Mutations in a nanobody against a staphylococcal DUF7166 protein

The target is a DUF7166 domain-containing protein from Staphylococcus.

Target sequence: MEQEQKDVIQDIYTTLGTTVGDKATEYEHHFKEGHNEWTETVDREQNLQAIIEWAIQQIENNFDGVK

Starting nanobody, numbered sequentially along the chain: EVQLVESGGGVVQPGRSLRLSCAASGFTFSYYTMHWVRQAPGKGLEWIGNIMLNGYANYNPSLKSLVTISRDDSTNTLYLQMNSLRAEDTAIYYCARGYIDEGYHIEDYWGKGTLVTVSS

Modelled complex:
Amino acid sequence: MEQEQKDVIQDIYTTLGTTVGDKATEYEHHFKEGHNEWTETVDREQNLQAIIEWAIQQIENNFDGVK
Amino acid sequence: EVQLVESGGGVVQPGRSLRLSCAASGFTFSYYTMHWVRQAPGKGLEWIGNIMLNGYANYNPSLKSLVTISRDDSTNTLYLQMNSLRAEDTAIYYCARGYIDEGYHIEDYWGKGTLVTVSS
Repeated sequence: MEQEQKDVIQDIYTTLGTTVGDKATEYEHHFKEGHNEWTETVDREQNLQAIIEWAIQQIENNFDGVK
Repeated sequence: EVQLVESGGGVVQPGRSLRLSCAASGFTFSYYTMHWVRQAPGKGLEWIGNIMLNGYANYNPSLKSLVTISRDDSTNTLYLQMNSLRAEDTAIYYCARGYIDEGYHIEDYWGKGTLVTVSS
């Protein structure tokens, strides 16, 4: 396994581990569109869905043959 | 290749409703947050809202009472329902695929847009 792929796995592992222990009920998510940046407050379920989506993207972008 | 194709635009009278569709292909639709964004003539982009995995939706507070975003993962289709349309809602409406880049929600692929004209 390439070092870059090991780093990606470590990042996913650490992020998921931190997320499991996080008990907050409101989260600030940052958005960017062209020159515009803003934030939205999301609940815990929305935050968890975004983290799952991010993890899937890391796997798809860094490992061949994963759909 | 990722493709997003909007449809359902056209000329509509003020006070009427309109539903836009976005057909997605080339990626696993159910794994992605999807966005609607519009651009009125001579204006910048205005984020309308998004819909996350499992159907959680977030809306631009200024538009929240006027729009509803939904998705059908079985047909890879994103929808925008707009109600009580006004002349200021005249715009090109884009669907876009969500991507999370270094802690920011961004759009990495865009459709060509569909024009909605609300005649006064």

All structures and binding changes here are computed rather than measured, and reflect how a prediction model rates each variant's interface.

Trial 1. What happens when His105Ser shortens a side chain in the binder's CDR3? Prediction: The calculation disfavors it. His105 packs against target His29 and Phe31, hydrogen-bonds to His29, and pairs its backbone with target His30 and Lys32. The serine variant cannot be placed reliably, perhaps because so small a residue gives this strand pairing too little support.

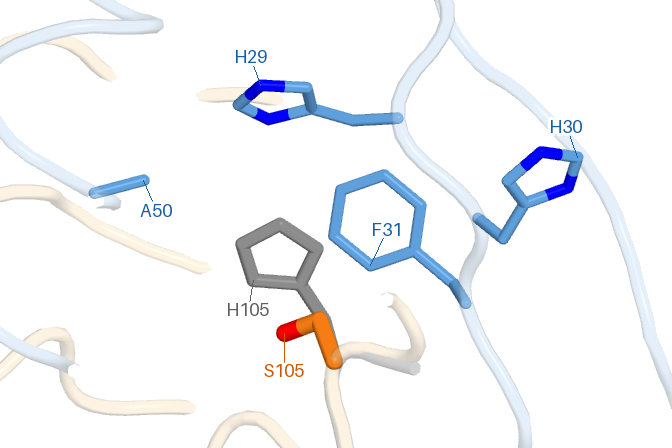
His105Ser near target His29, His30, Phe31 and Ala50, with the old side chain gray, the new one orange and target residues blue. Only one of the repeated predictions is pictured each time, with dashes for its possible hydrogen bonds; only those that persist from model to model count as bonds in the text.

Trial 2. How does a smaller, more polar ring fare in CDR1, with Tyr31His? Prediction: It is favored, and joins the baseline. Histidine keeps tyrosine's contact with Ile56 on the target helix and adds a hydrogen bond to target Glu60. A ring nitrogen is a natural partner for a carboxylate, which may explain the gain.

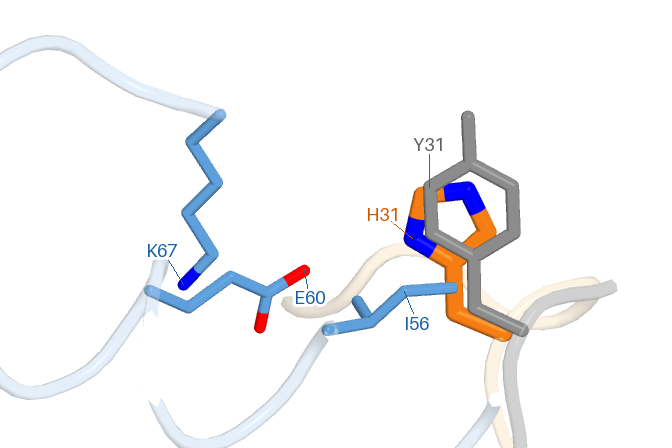
Tyr31His with target Ile56, Glu60 and Lys67.

Trial 3. What if Tyr56Ser removes a ring from CDR2? Prediction: The calculation favors the mutation, and it is carried forward. Tyrosine lies against target Glu45 and Gln46, whereas serine hydrogen-bonds to Gln46. This polar stretch of helix seems to prefer a compact hydrogen-bonding partner to aromatic bulk.

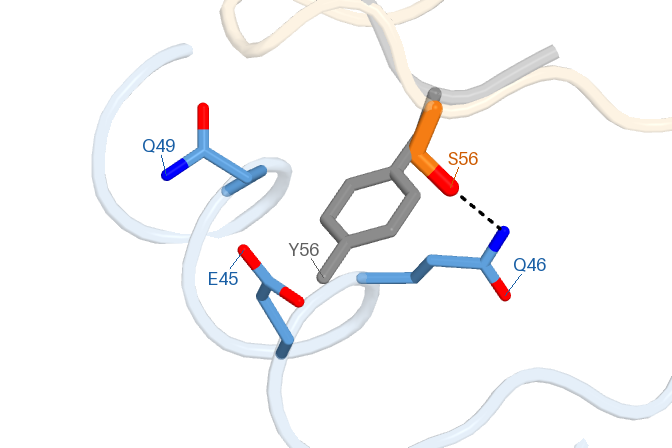
Tyr56Ser beside target Glu45, Gln46 and Gln49.

Trial 4. What does Gly103Glu do by adding an acid to CDR3? Prediction: It is strongly disfavored. Glycine only grazes target His30, and the glutamate variant has no dependable binding arrangement to inspect. The loop may need glycine's small size or backbone freedom.

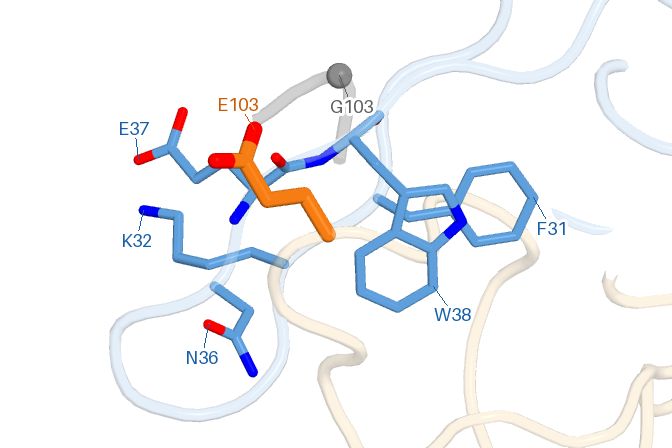
Gly103Glu, overlaid on the earlier design's pose, with target Phe31, Lys32, Asn36, Glu37 and Trp38.

Trial 5. And a larger ring next door, with Tyr104Trp? Prediction: This is disfavored by a wide margin. Both rings rest on target His30, Phe31 and Lys32, but tryptophan touches target Glu37 without tyrosine's hydrogen bond. Binder Asn54 also loses its backbone hydrogen bond to target Gln49, suggesting that the extra bulk disturbs the fit beyond this loop.

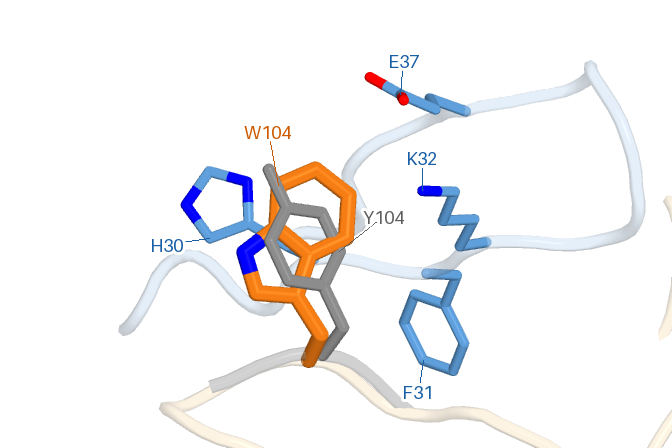
Tyr104Trp against target His30, Phe31, Lys32 and Glu37.

Trial 6. How does the target strand receive His105Tyr in CDR3? Prediction: The calculation strongly disfavors it. Tyrosine preserves the backbone pairing and the packing against target His29 and Phe31, and reaches target Ala50, but drops the hydrogen bond to His29. The longer ring may fit poorly between strand and helix.

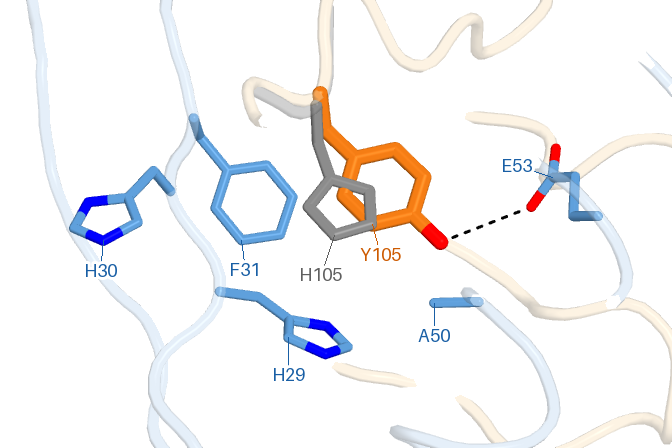
His105Tyr among target His29, His30, Phe31, Ala50 and Glu53.

Trial 7. What follows when Met52Tyr trades a flexible CDR2 side chain for a ring? Prediction: Tyrosine is favored and enters the baseline. It retains methionine's contacts with target Gln46 and Gln49 while giving up Ala50, and binder Trp47 now meets target Phe31. A flat ring may suit the glutamine amides, though the benefit could also be indirect.

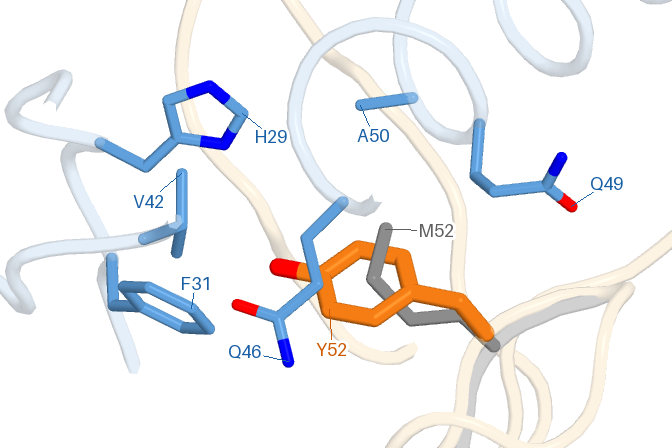
Met52Tyr with target Phe31, Gln46, Gln49 and Ala50 among its neighbors.

Trial 8. What about a nonpolar ring in CDR2, through Ser56Phe? Prediction: It is heavily disfavored. Phenylalanine touches target Gln46 but cannot make serine's hydrogen bond to it. Serine has now outranked two aromatic residues here, pointing to a preference for something small and polar.

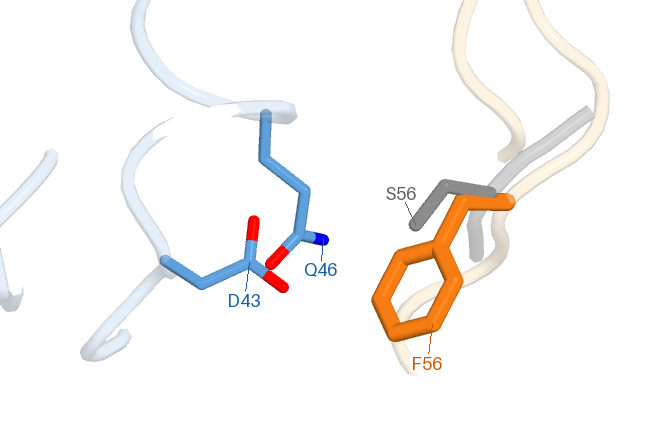
Ser56Phe near target Asp43 and Gln46.

Trial 9. How does His105Tyr fare now that the binder carries Tyr52? Prediction: The calculation again disfavors it. This time tyrosine keeps all of histidine's contacts, including the hydrogen bond to target His29, and adds target Ala50. However, binder Ile100 loses Ala50 and binder Tyr104 loses target Phe31. Crowding therefore seems a better explanation for both tyrosine results than a missing hydrogen bond.

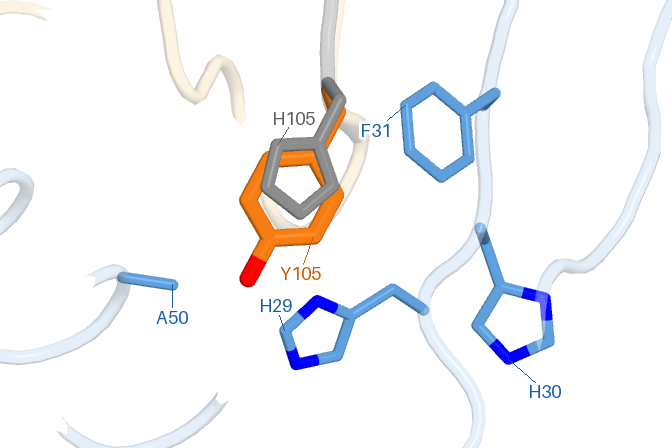
His105Tyr with target His29, His30, Phe31 and Ala50.

Trial 10. What if Gly103His gives the CDR3 glycine position a ring? Prediction: The mutation is disfavored. Histidine, like glycine, scarcely reaches target His30, so the contacts offer no explanation. Together with the glutamate result, this hints that glycine matters to the loop's own shape.

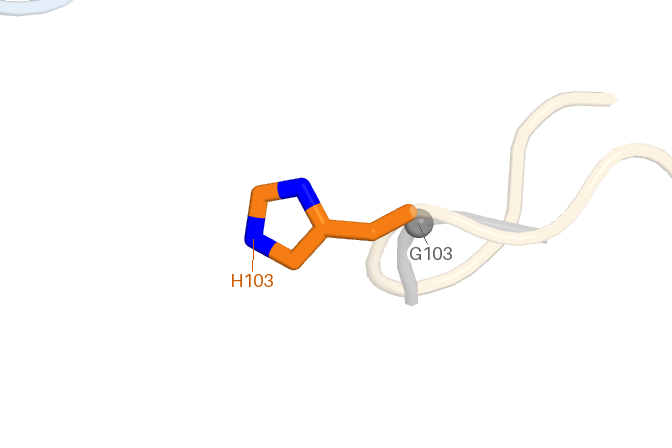
Gly103His, with no target residue close enough to be drawn.

Trial 11. Which way does Leu53Asn, a polar swap of similar size in CDR2, move the design? Prediction: The calculation disfavors asparagine. Leucine's packing against target Glu53 gives way to a hydrogen bond with target Gln49. Meanwhile, binder Asn54 loses its backbone bond to Gln49, and binder Ile100 parts from Glu53. The new bond apparently does not repay those losses.

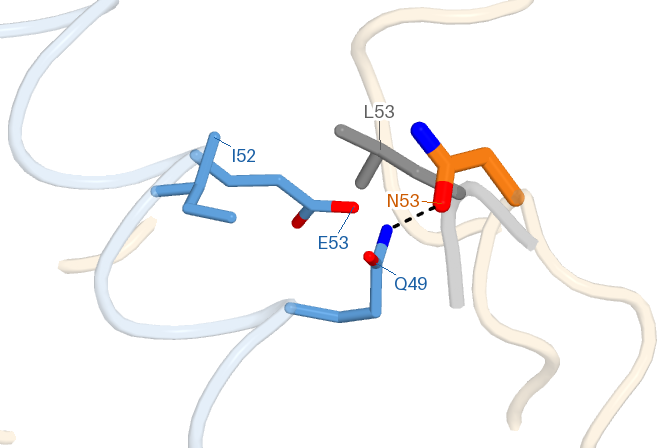
Leu53Asn beside target Gln49, Ile52 and Glu53.

Trial 12. What happens when Thr33Tyr moves a CDR1 hydroxyl to the end of a ring? Prediction: It is sharply disfavored. Threonine hydrogen-bonds to target Glu53 through both backbone and side chain. Tyrosine merely leans on that glutamate, and binder Ile100 loses contact with it. The carboxylate probably needs its donors close together.

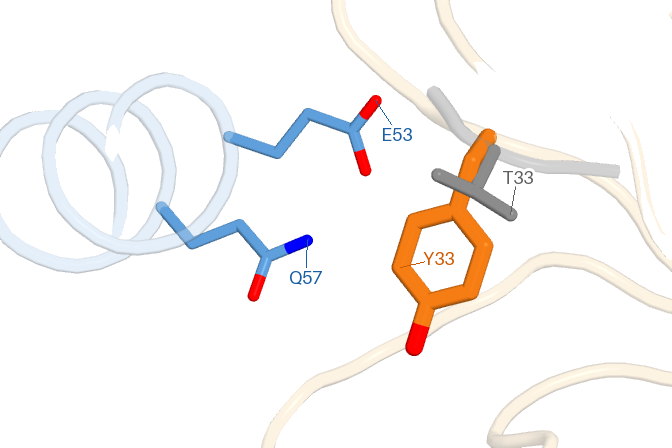
Thr33Tyr with target Glu53 and Gln57.

Trial 13. What comes of Glu107Phe, which replaces a CDR3 acid with an aromatic residue? Prediction: It is favored by the calculation and becomes part of the baseline. Glu107 sits against target Glu33, negative beside negative. Phenylalanine keeps that contact without the charge and also reaches target Trp38, and either effect could help. Elsewhere, binder Asn58 gains a hydrogen bond to the backbone of target Thr41, while binder Val37, Tyr104 and Ile106 lose contact with target Glu33, Phe31 and Lys32, respectively.

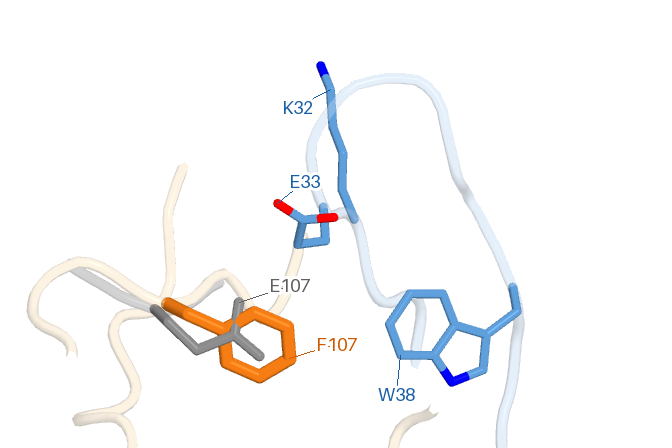
Glu107Phe near target Lys32, Glu33 and Trp38.

Trial 14. How does a branched aliphatic side chain compare in CDR2, with Tyr52Leu? Prediction: Leucine is disfavored. It still meets target Gln46 and Gln49, and binder Leu53, Ser56 and Tyr104 even gain contacts. Yet binder His35 and Trp47 both lose target Phe31, and Trp47 also loses target Trp38. Tyr52 may help seat the binder against this aromatic patch.

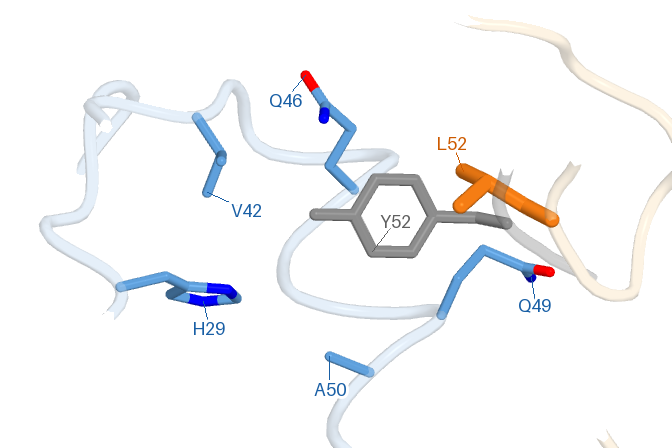
Tyr52Leu among target His29, Val42, Gln46, Gln49 and Ala50.

Trial 15. What if His105Asn puts an amide beside the target strand? Prediction: The calculation is essentially indifferent, and the baseline keeps histidine. Asparagine loses target His29 but retains the backbone pairing and contact with target Phe31, and adds a hydrogen bond to the backbone of target His30. A medium-sized polar residue appears sufficient, even without the bond to His29.

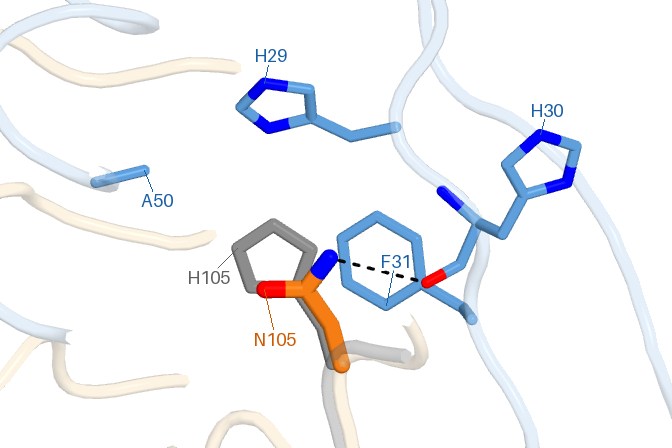
His105Asn beside target His29, His30, Phe31 and Ala50.

Trial 16. What is the effect of deleting a CDR3 hydroxyl with Tyr104Phe? Prediction: The result is about even, so tyrosine stays. Phenylalanine gives up the hydrogen bond to target Glu37, still lies against target His30, Lys32 and Glu37, and picks up Phe31. The hydroxyl looks dispensable, which makes size the likelier trouble with tryptophan.

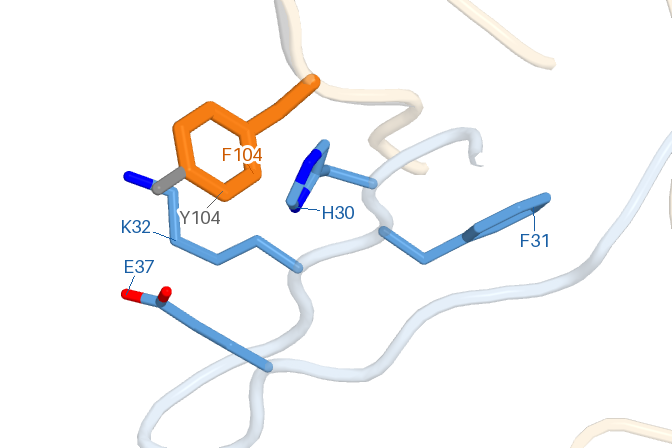
Tyr104Phe against target His30, Phe31, Lys32 and Glu37.

Trial 17. How does His35Phe, a more hydrophobic ring in CDR1, turn out? Prediction: The calculation disfavors it. Either ring contacts target Phe31, so local packing does not explain the difference. Binder Asn58 loses its hydrogen bond to the backbone of target Thr41, possibly reflecting a shift in fit.

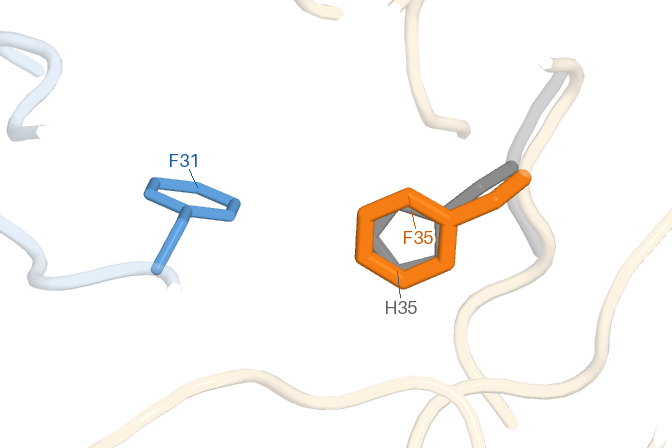
His35Phe next to target Phe31.

Trial 18. What if Thr33Val keeps the shape of this CDR1 residue but exchanges its hydroxyl for a methyl? Prediction: Valine is strongly disfavored. It touches target Glu53 and preserves the backbone hydrogen bond, but the side-chain bond is gone. With size nearly unchanged, the hydroxyl is the likely reason threonine is preferred.

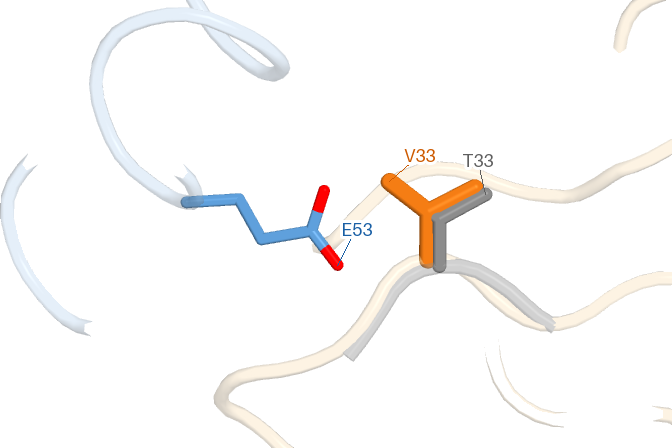
Thr33Val next to target Glu53.

The best design overall carries Tyr31His, Met52Tyr, Tyr56Ser and Glu107Phe. The calculation favors it greatly over the start and models its interface with confidence.

Final sequence: EVQLVESGGGVVQPGRSLRLSCAASGFTFSHYTMHWVRQAPGKGLEWIGNIYLNGSANYNPSLKSLVTISRDDSTNTLYLQMNSLRAEDTAIYYCARGYIDEGYHIFDYWGKGTLVTVSS

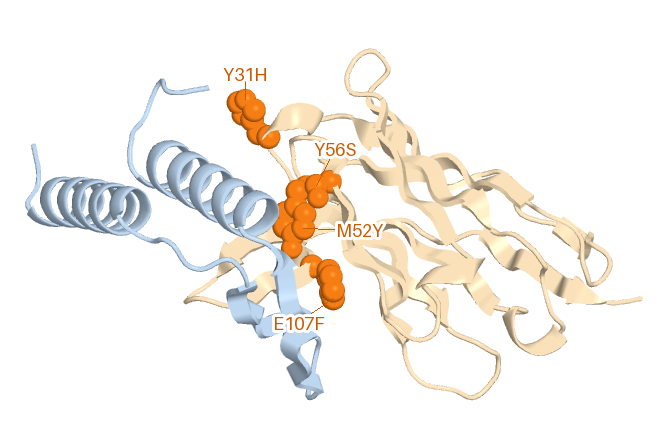
The final complex, with the target pale blue, the binder pale orange and side chains that differ from the start as orange spheres.

What, then, does this target want from a binder? Along its helix, the predictions favor a short hydroxyl-bearing residue at binder position 33 for target Glu53, and another at 56 for target Gln46. They also favor tyrosine at binder position 52, leucine at 53 and histidine at 31, although the final model lacks that histidine's bond to target Glu60. Binder Tyr99 and Ile100 contact the helix too, but are untested.

Along the target's strands, the predictions favor backbone pairing through histidine or asparagine at binder position 105, with tyrosine or phenylalanine at 104, glycine at 103 and histidine at 35. Facing target Glu33 and Trp38, they prefer phenylalanine to an acid at binder position 107.

The predictions argue against oversized rings at binder positions 104 and 105, serine at 105, aromatic residues at 56, and replacing Thr33 or Gly103. They also favor judging the whole interface, since a contact gained at the mutated residue can come with losses elsewhere.